Side-chain swaps in a nanobody against a bacterial antitoxin domain

The site on this bacterial antitoxin Xre/MbcA/ParS-like toxin-binding domain-containing protein poses a mixed chemical problem: a binder must cover aromatic side chains on helices while accommodating the prolines and polar groups of an adjoining loop. All structures and outcomes here are computed predictions, untested by experiment.

Target sequence: MINNAISDSLINNFLGLFTDTGEVKIEETRNFLSLSKVELASAFGLSQDQIREERMAAKTKERFAELATALEYVAETFDGDKTKTSFWLNTPNPNFGGATPKSLIIKGRYQKLLKFILAAKQGY

Starting nanobody sequence: QVQLQESGGGLVQAGGSLRLSCAASGSTFSDSAMGWYRQAPGKEREFVATISNSGSTNYADSVKGRFTISRDNAKNTVYLQMNSLKPEDTAVYYCAVGDLSGSSPLGLKVYWGQGTQVTVSS

Folding the sequences together gives this model.
């Protein structure tokens, strides 16, 4: 359900986190977030070997695609401004008890972040 | 009005160190994130480091282990200690303060300084 809505999105790809065929670019996503490979793997409960694109299970690719979609929605909210997108991800947010959105990702809570972003887009 | 003033930039040899400071006036920082971004000629402004109001820090991979961000809330000041500088660190460094007082969909309001030049020679 959530995956279908997310995987259905023809997002604007402002951050370049997807290929032209809609596959997630995991290294570009990690680099945009300024995460180490250890941090990214840990956030998803994976080993570093499991996050290498040539070895990644299809369900794991879907989870990374959900994260990348959330990031592209934030970028869309800021009209493609990568600097504002990055700043927002690193700004303490009262809706997360003063935690930054990036810290939610590091703690493995990217789905909570996606739900917040989707609600903000709709509940306008 | 929030005003941000960077200082501490300059010319330094590769392997050297600099400490940037950014003092803010015109508002309280207690609920704000503070950060440093940089822009090299012909490139987009990029994230360097942030520090939350509680002192939690985040760094770009390219500076981890070499740069340290810190803040002094009593002085409304954020610092960037830059060690082991490389020529690729050459850029204008911008101080930024962010809060969620904005009217945009996600509420972000960012205040930027005018920037300070850091030049690292080989």
């Amino acid at each position: 359900m959530i995956n279908n809505a997310i995987s259905d999105s023809l997002i604007n790809n402002f951050l370049g986190l997807f290929t032209d065929t809609g596959e997630v670019k995991i290294e570009e996503t990690r680099n945009f977030l300024s995460l180490s490979k250890v941090e990214l793997a840990s956030a998803f409960g994976l080993s570093q070997d499991q996050i290498r694109e040539e070895r990644m299970a299809a369900k794991t690719k879907e989870r990374f695609a959900e994260l990348a979609t959330a990031l592209e929605y934030v970028a869309e909210t800021f009209d493609g401004d990568k600097t504002k997108t990055s700043f927002w991800l690193n700004t303490p947010n009262p809706n997360f008890g003063g935690a930054t959105p990036k810290s939610l990702i590091i703690k493995g809570r990217y789905q909570k972040l996606l739900k917040f972003i989707l609600a903000a887009k709709q509940g306008y | 009005q929030v005003q941000l003033q960077e200082s501490g930039g300059g010319l330094v040899q590769a392997g050297g160190s600099l400490r940037l400071s950014c003092a803010a006036s015109g508002s309280t920082f207690s609920d704000s994130a503070m950060g440093w971004y940089r822009q090299a000629p012909g490139k987009e402004r990029e994230f360097v480091a942030t520090i939350s109001n509680s002192g939690s820090t985040n760094y770009a991979d390219s500076v981890k282990g070499r740069f340290t961000i810190s803040r002094d809330n009593a002085k409304n000041t954020v610092y960037l200690q830059m060690n082991s500088l490389k020529p690729e660190d050459t850029a204008v460094y911008y101080c930024a303060v962010g809060d969620l007082s904005g009217s945009s969909p996600l509420g972000l309001k960012v205040y930027w300084g005018q920037g300070t030049q850091v030049t690292v020679s080989s």

Numbering runs sequentially along each chain rather than following an antibody scheme.

The first mutant swaps G to V at position 98 in CDR3, where glycine grazes target F87 and T91. The predicted verdict is reduced binding, and the starting design remains the current lead. The mutant cannot be placed reliably, possibly because valine lacks room here.

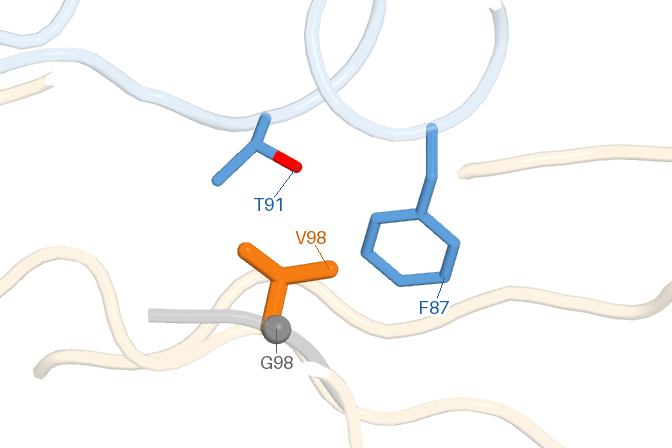
G to V at 98, overlaid on the earlier pose, with the old residue gray, the new orange, and target F87 and T91 blue. These views use one predicted model apiece and draw its polar contacts as dashes; some don't hold up in repeat predictions, and the text doesn't count them.

L to M at position 108 replaces a CDR3 leucine lying against target F78, K84, F87 and W88. Against the current lead, this mutant is predicted to bind tighter and is kept. Methionine touches target F87, W88 and T91, while binder Y37 gains hydrogen bonds to target S86. An unbranched, flexible chain may fit the aromatic rings better.

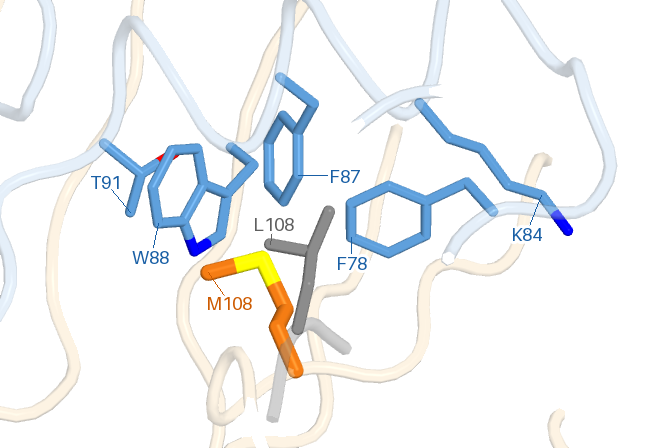
L to M at 108, with target F78, K84, F87, W88 and T91.

S to Q at position 56 in CDR2 accompanies L to F at position 100 in CDR3. The serine touches target P92, and the leucine has no persistent contact in the current lead. The pair is a predicted gain and carries forward. Glutamine reaches target G98, and phenylalanine covers target T91, N93 and P94. Aromatic rings often pack well on proline, but neither swap can be credited alone.

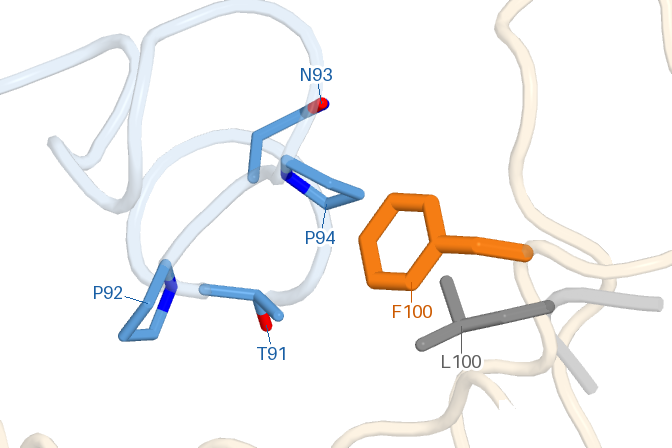
L to F at 100, with target T91, P92, N93 and P94.

G to Y at position 98 replaces the glycine, now brushing only target F87. The computed verdict is greatly reduced binding, so glycine stays. No reliable binding arrangement emerges, which, as with valine, suggests crowding.

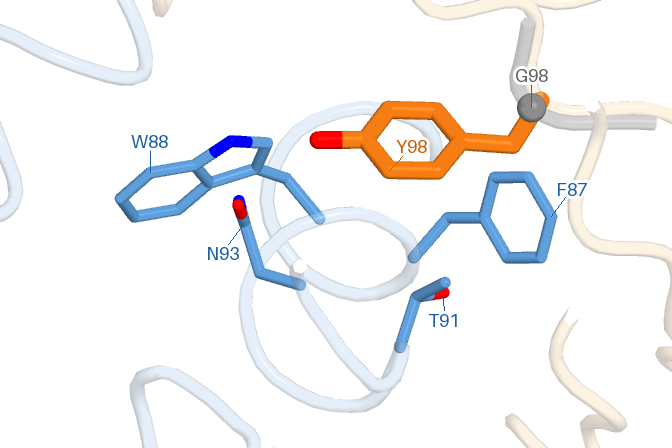
G to Y at 98, with target F87, W88, T91 and N93.

N to D at position 58 alters a CDR2 asparagine that hydrogen-bonds to the target N90 backbone and rests on target T100. This mutant is predicted to bind more weakly than the current lead and is dropped. The bond disappears, contact with T100 fades, and binder Y37 loses some of its hold on target S86. Aspartate's inability to donate a side-chain hydrogen bond is a likely cause.

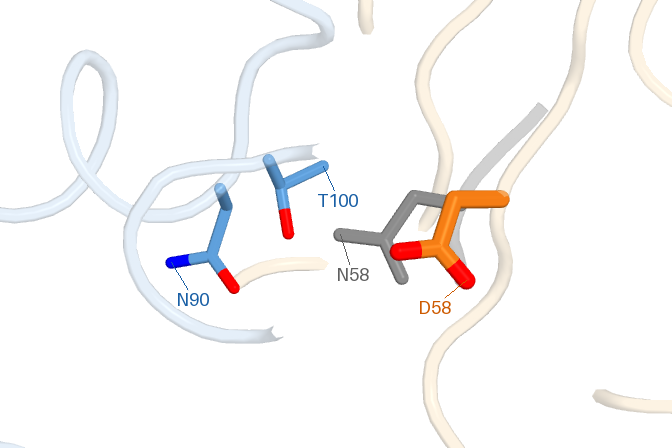
N to D at 58, with target N90 and T100.

A to G at position 33 trims a CDR1 alanine that skims target T91. This is a modelled gain for binding and is retained. Glycine lightly touches target F87 and T91, and binder T50 gains packing against target N90. Removing the methyl may let the surfaces settle closer.

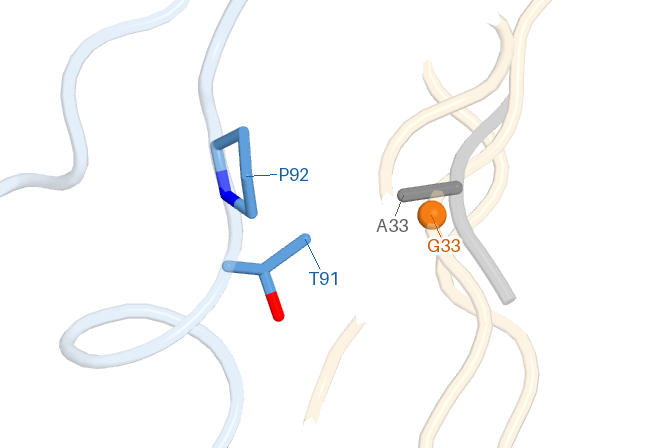
A to G at 33, with target T91 and P92.

D to E at position 31 in CDR1 comes with M to I at position 108. The aspartate contacts target P94, and the methionine target F87, W88 and T91. The predicted verdict is sharply reduced binding, and both are discarded. Glutamate only grazes P94, while isoleucine trades T91 for target F78. Looser loop contact or awkward branching could be responsible, but the effects cannot be separated.

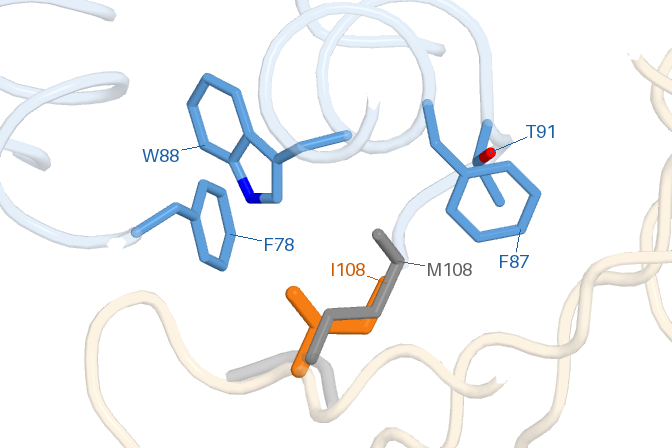
M to I at 108, with target F78, F87, W88 and T91.

N to G at position 58 removes the side chain that meets the target N90 backbone and T100. Predicted binding is far weaker than for the current lead, which stands. Glycine keeps neither contact, and binder L106 loses its backbone hydrogen bond to target W88. Together with the aspartate result, this suggests that both the amide's bonding and its bulk matter.

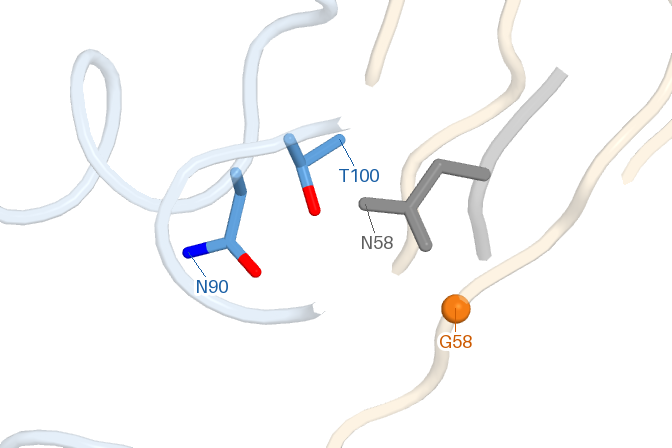
N to G at 58, with target N90 and T100.

S to L at position 52 in CDR2 is paired with K to T at position 109 in CDR3. The serine touches target P92, while the lysine has no lasting target contact. The combination is a computed gain and becomes the current lead. Leucine spans target P92 and P94, and threonine stays unengaged. Nonpolar packing on the prolines is a plausible explanation, although that swap is not tested alone.

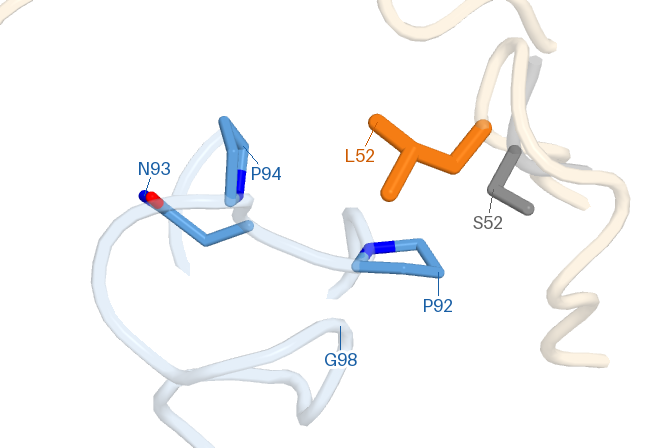
S to L at 52, with target P92, N93, P94 and G98.

F to H at position 100 changes the ring covering target T91, N93 and P94. The modelled verdict is greatly reduced binding, so phenylalanine remains. Histidine only brushes target P92, N93 and P94, suggesting that a smaller, more polar ring covers this loop poorly.

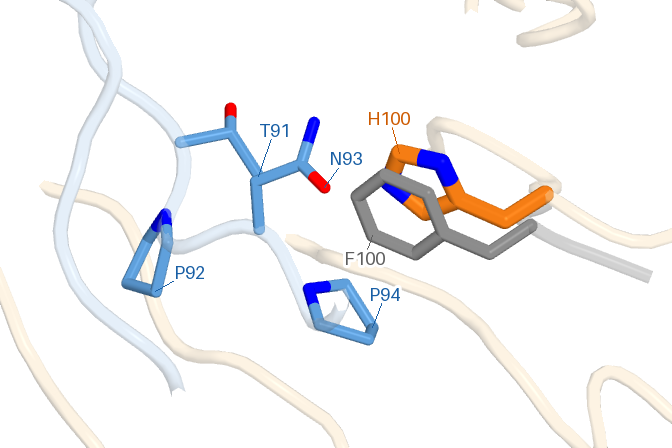
F to H at 100, with target T91, P92, N93 and P94.

S to P at position 54 affects a CDR2 serine with no consistent target contact. The mutant is predicted to bind tighter than the current lead and replaces it. Proline also stays clear of the target, so contacts do not explain the result. It may stiffen the binder's loop.

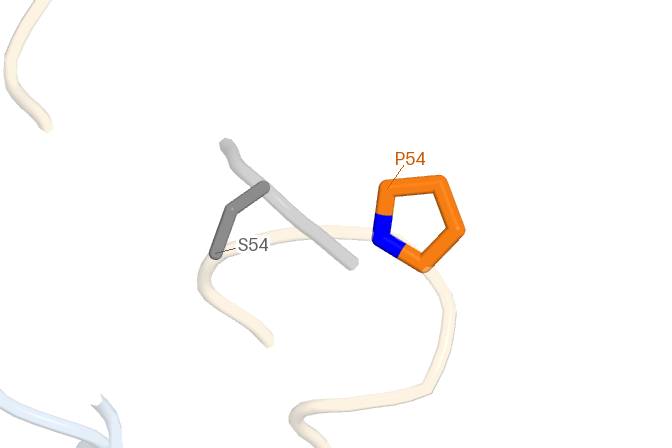
S to P at 54, with the old binder overlaid on the new pose and no target residue near enough to draw.

M to L at position 34 in CDR1 joins T to V at position 50 in CDR2. The methionine grazes target F87, while the threonine contacts target F87, N90 and T91 and hydrogen-bonds to the N90 backbone. The pair is a predicted loss and is set aside. Leucine makes no stable target contact, and valine touches target F87, T91 and P92 but loses N90. The missing hydroxyl may matter, though either swap could contribute.

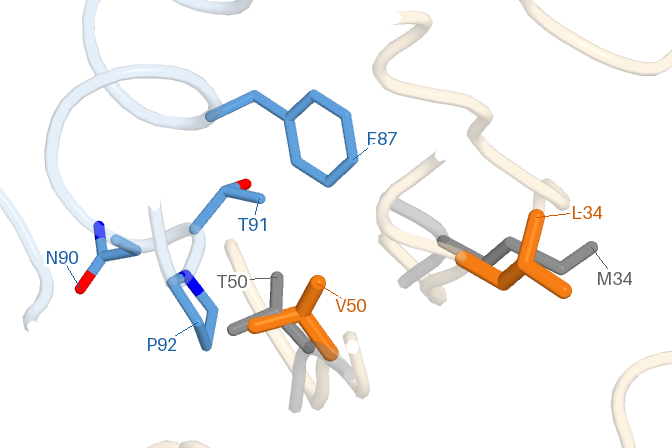
T to V at 50 and M to L at 34, with target F87, N90, T91 and P92.

G to L at position 33 replaces the glycine lightly touching target F87 and T91. The computed verdict is much reduced binding, and glycine is retained. Leucine presses against target F87, N90 and T91, and binder P105 gains backbone hydrogen bonds, but binder Y37 loses its bonds to target S86. The added bulk appears to shift the whole interface.

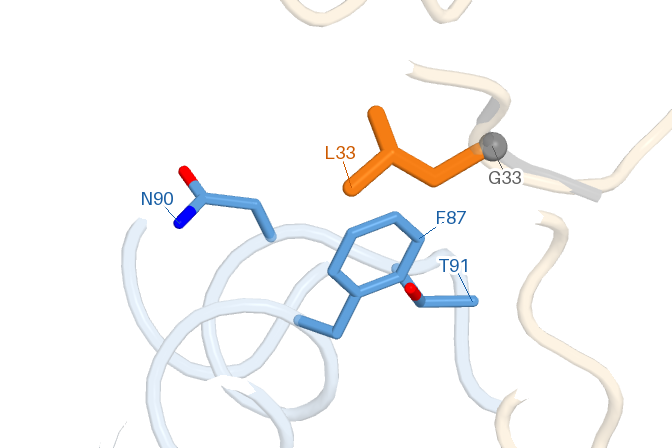
G to L at 33, with target F87, N90 and T91 and the old binder overlaid on the new pose.

T to H at position 50 is combined with F to Q at position 100. The threonine meets target F87, N90 and T91, and the phenylalanine target T91, N93 and P94. This mutant is expected to bind far more weakly than the current lead and is dropped. It has no dependable pose, perhaps because both contact patches are disturbed at once.

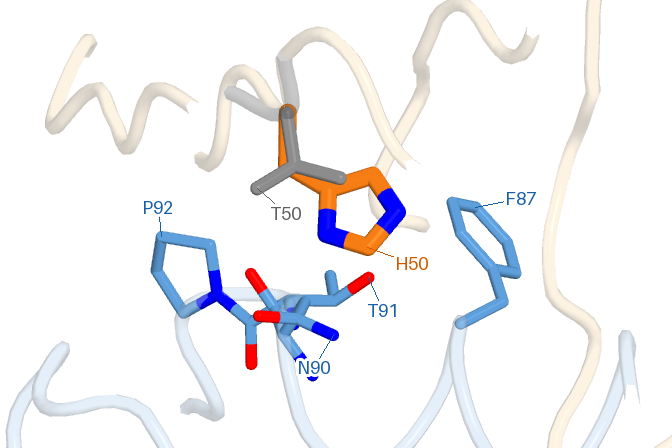
T to H at 50, overlaid on the earlier pose, with target F87, N90, T91 and P92.

L to I at position 106 alters a CDR3 leucine resting on target T77, W88 and I117. The swap is essentially neutral for predicted binding, and leucine stays. Isoleucine keeps those contacts, adds target F116 and A120, and forms a backbone hydrogen bond to W88. The extra contacts bring no evident benefit, and this patch seems to accept either isomer.

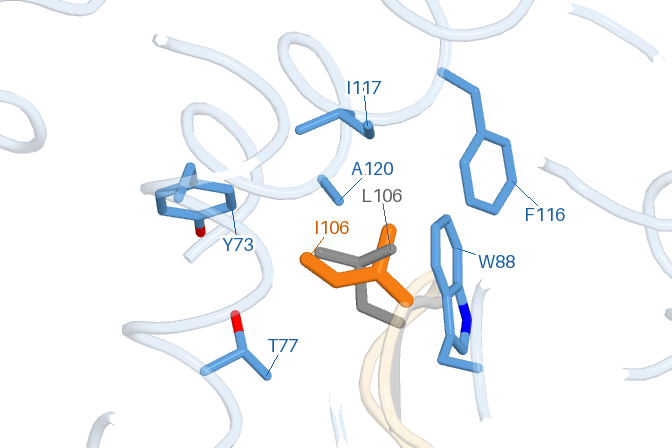
L to I at 106, with target Y73, T77, W88, F116, I117 and A120.

The best design carries G33, L52, P54, Q56, F100, M108 and T109, and is predicted to bind far better than the start, with a confidently modelled interface.

Final sequence: QVQLQESGGGLVQAGGSLRLSCAASGSTFSDSGMGWYRQAPGKEREFVATILNPGQTNYADSVKGRFTISRDNAKNTVYLQMNSLKPEDTAVYYCAVGDFSGSSPLGMTVYWGQGTQVTVSS

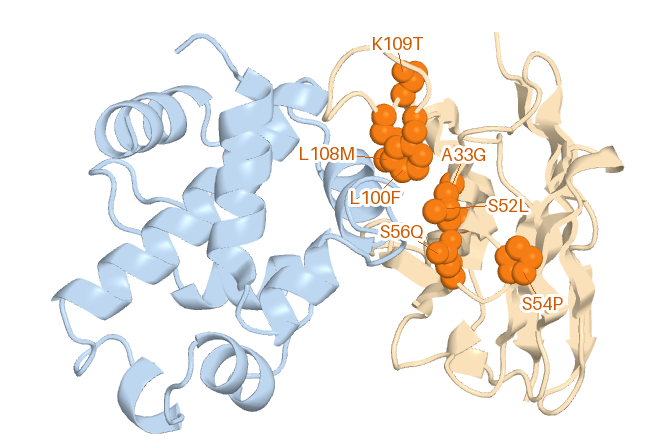
The final complex, with the target pale blue, the binder pale orange, and side chains that differ from the start as orange spheres.

The predictions favor a binder that covers the helical surface around target F87 and W88 with nonpolar side chains: methionine at 108, leucine or isoleucine at 106, and the unvaried A96 and V110. Framework Y37, also unvaried, adds hydrogen bonds to target S86 and F87. Over the target's proline-bearing loop they favor phenylalanine at 100 and possibly leucine at 52, while the target N90 backbone suits asparagine at 58 and probably threonine at 50. Proline is preferred at binder position 54, away from direct contact. They disfavor histidine at 100, loss of the amide at 58, and added bulk at 33 or 98, where glycine fares best among the residues tried.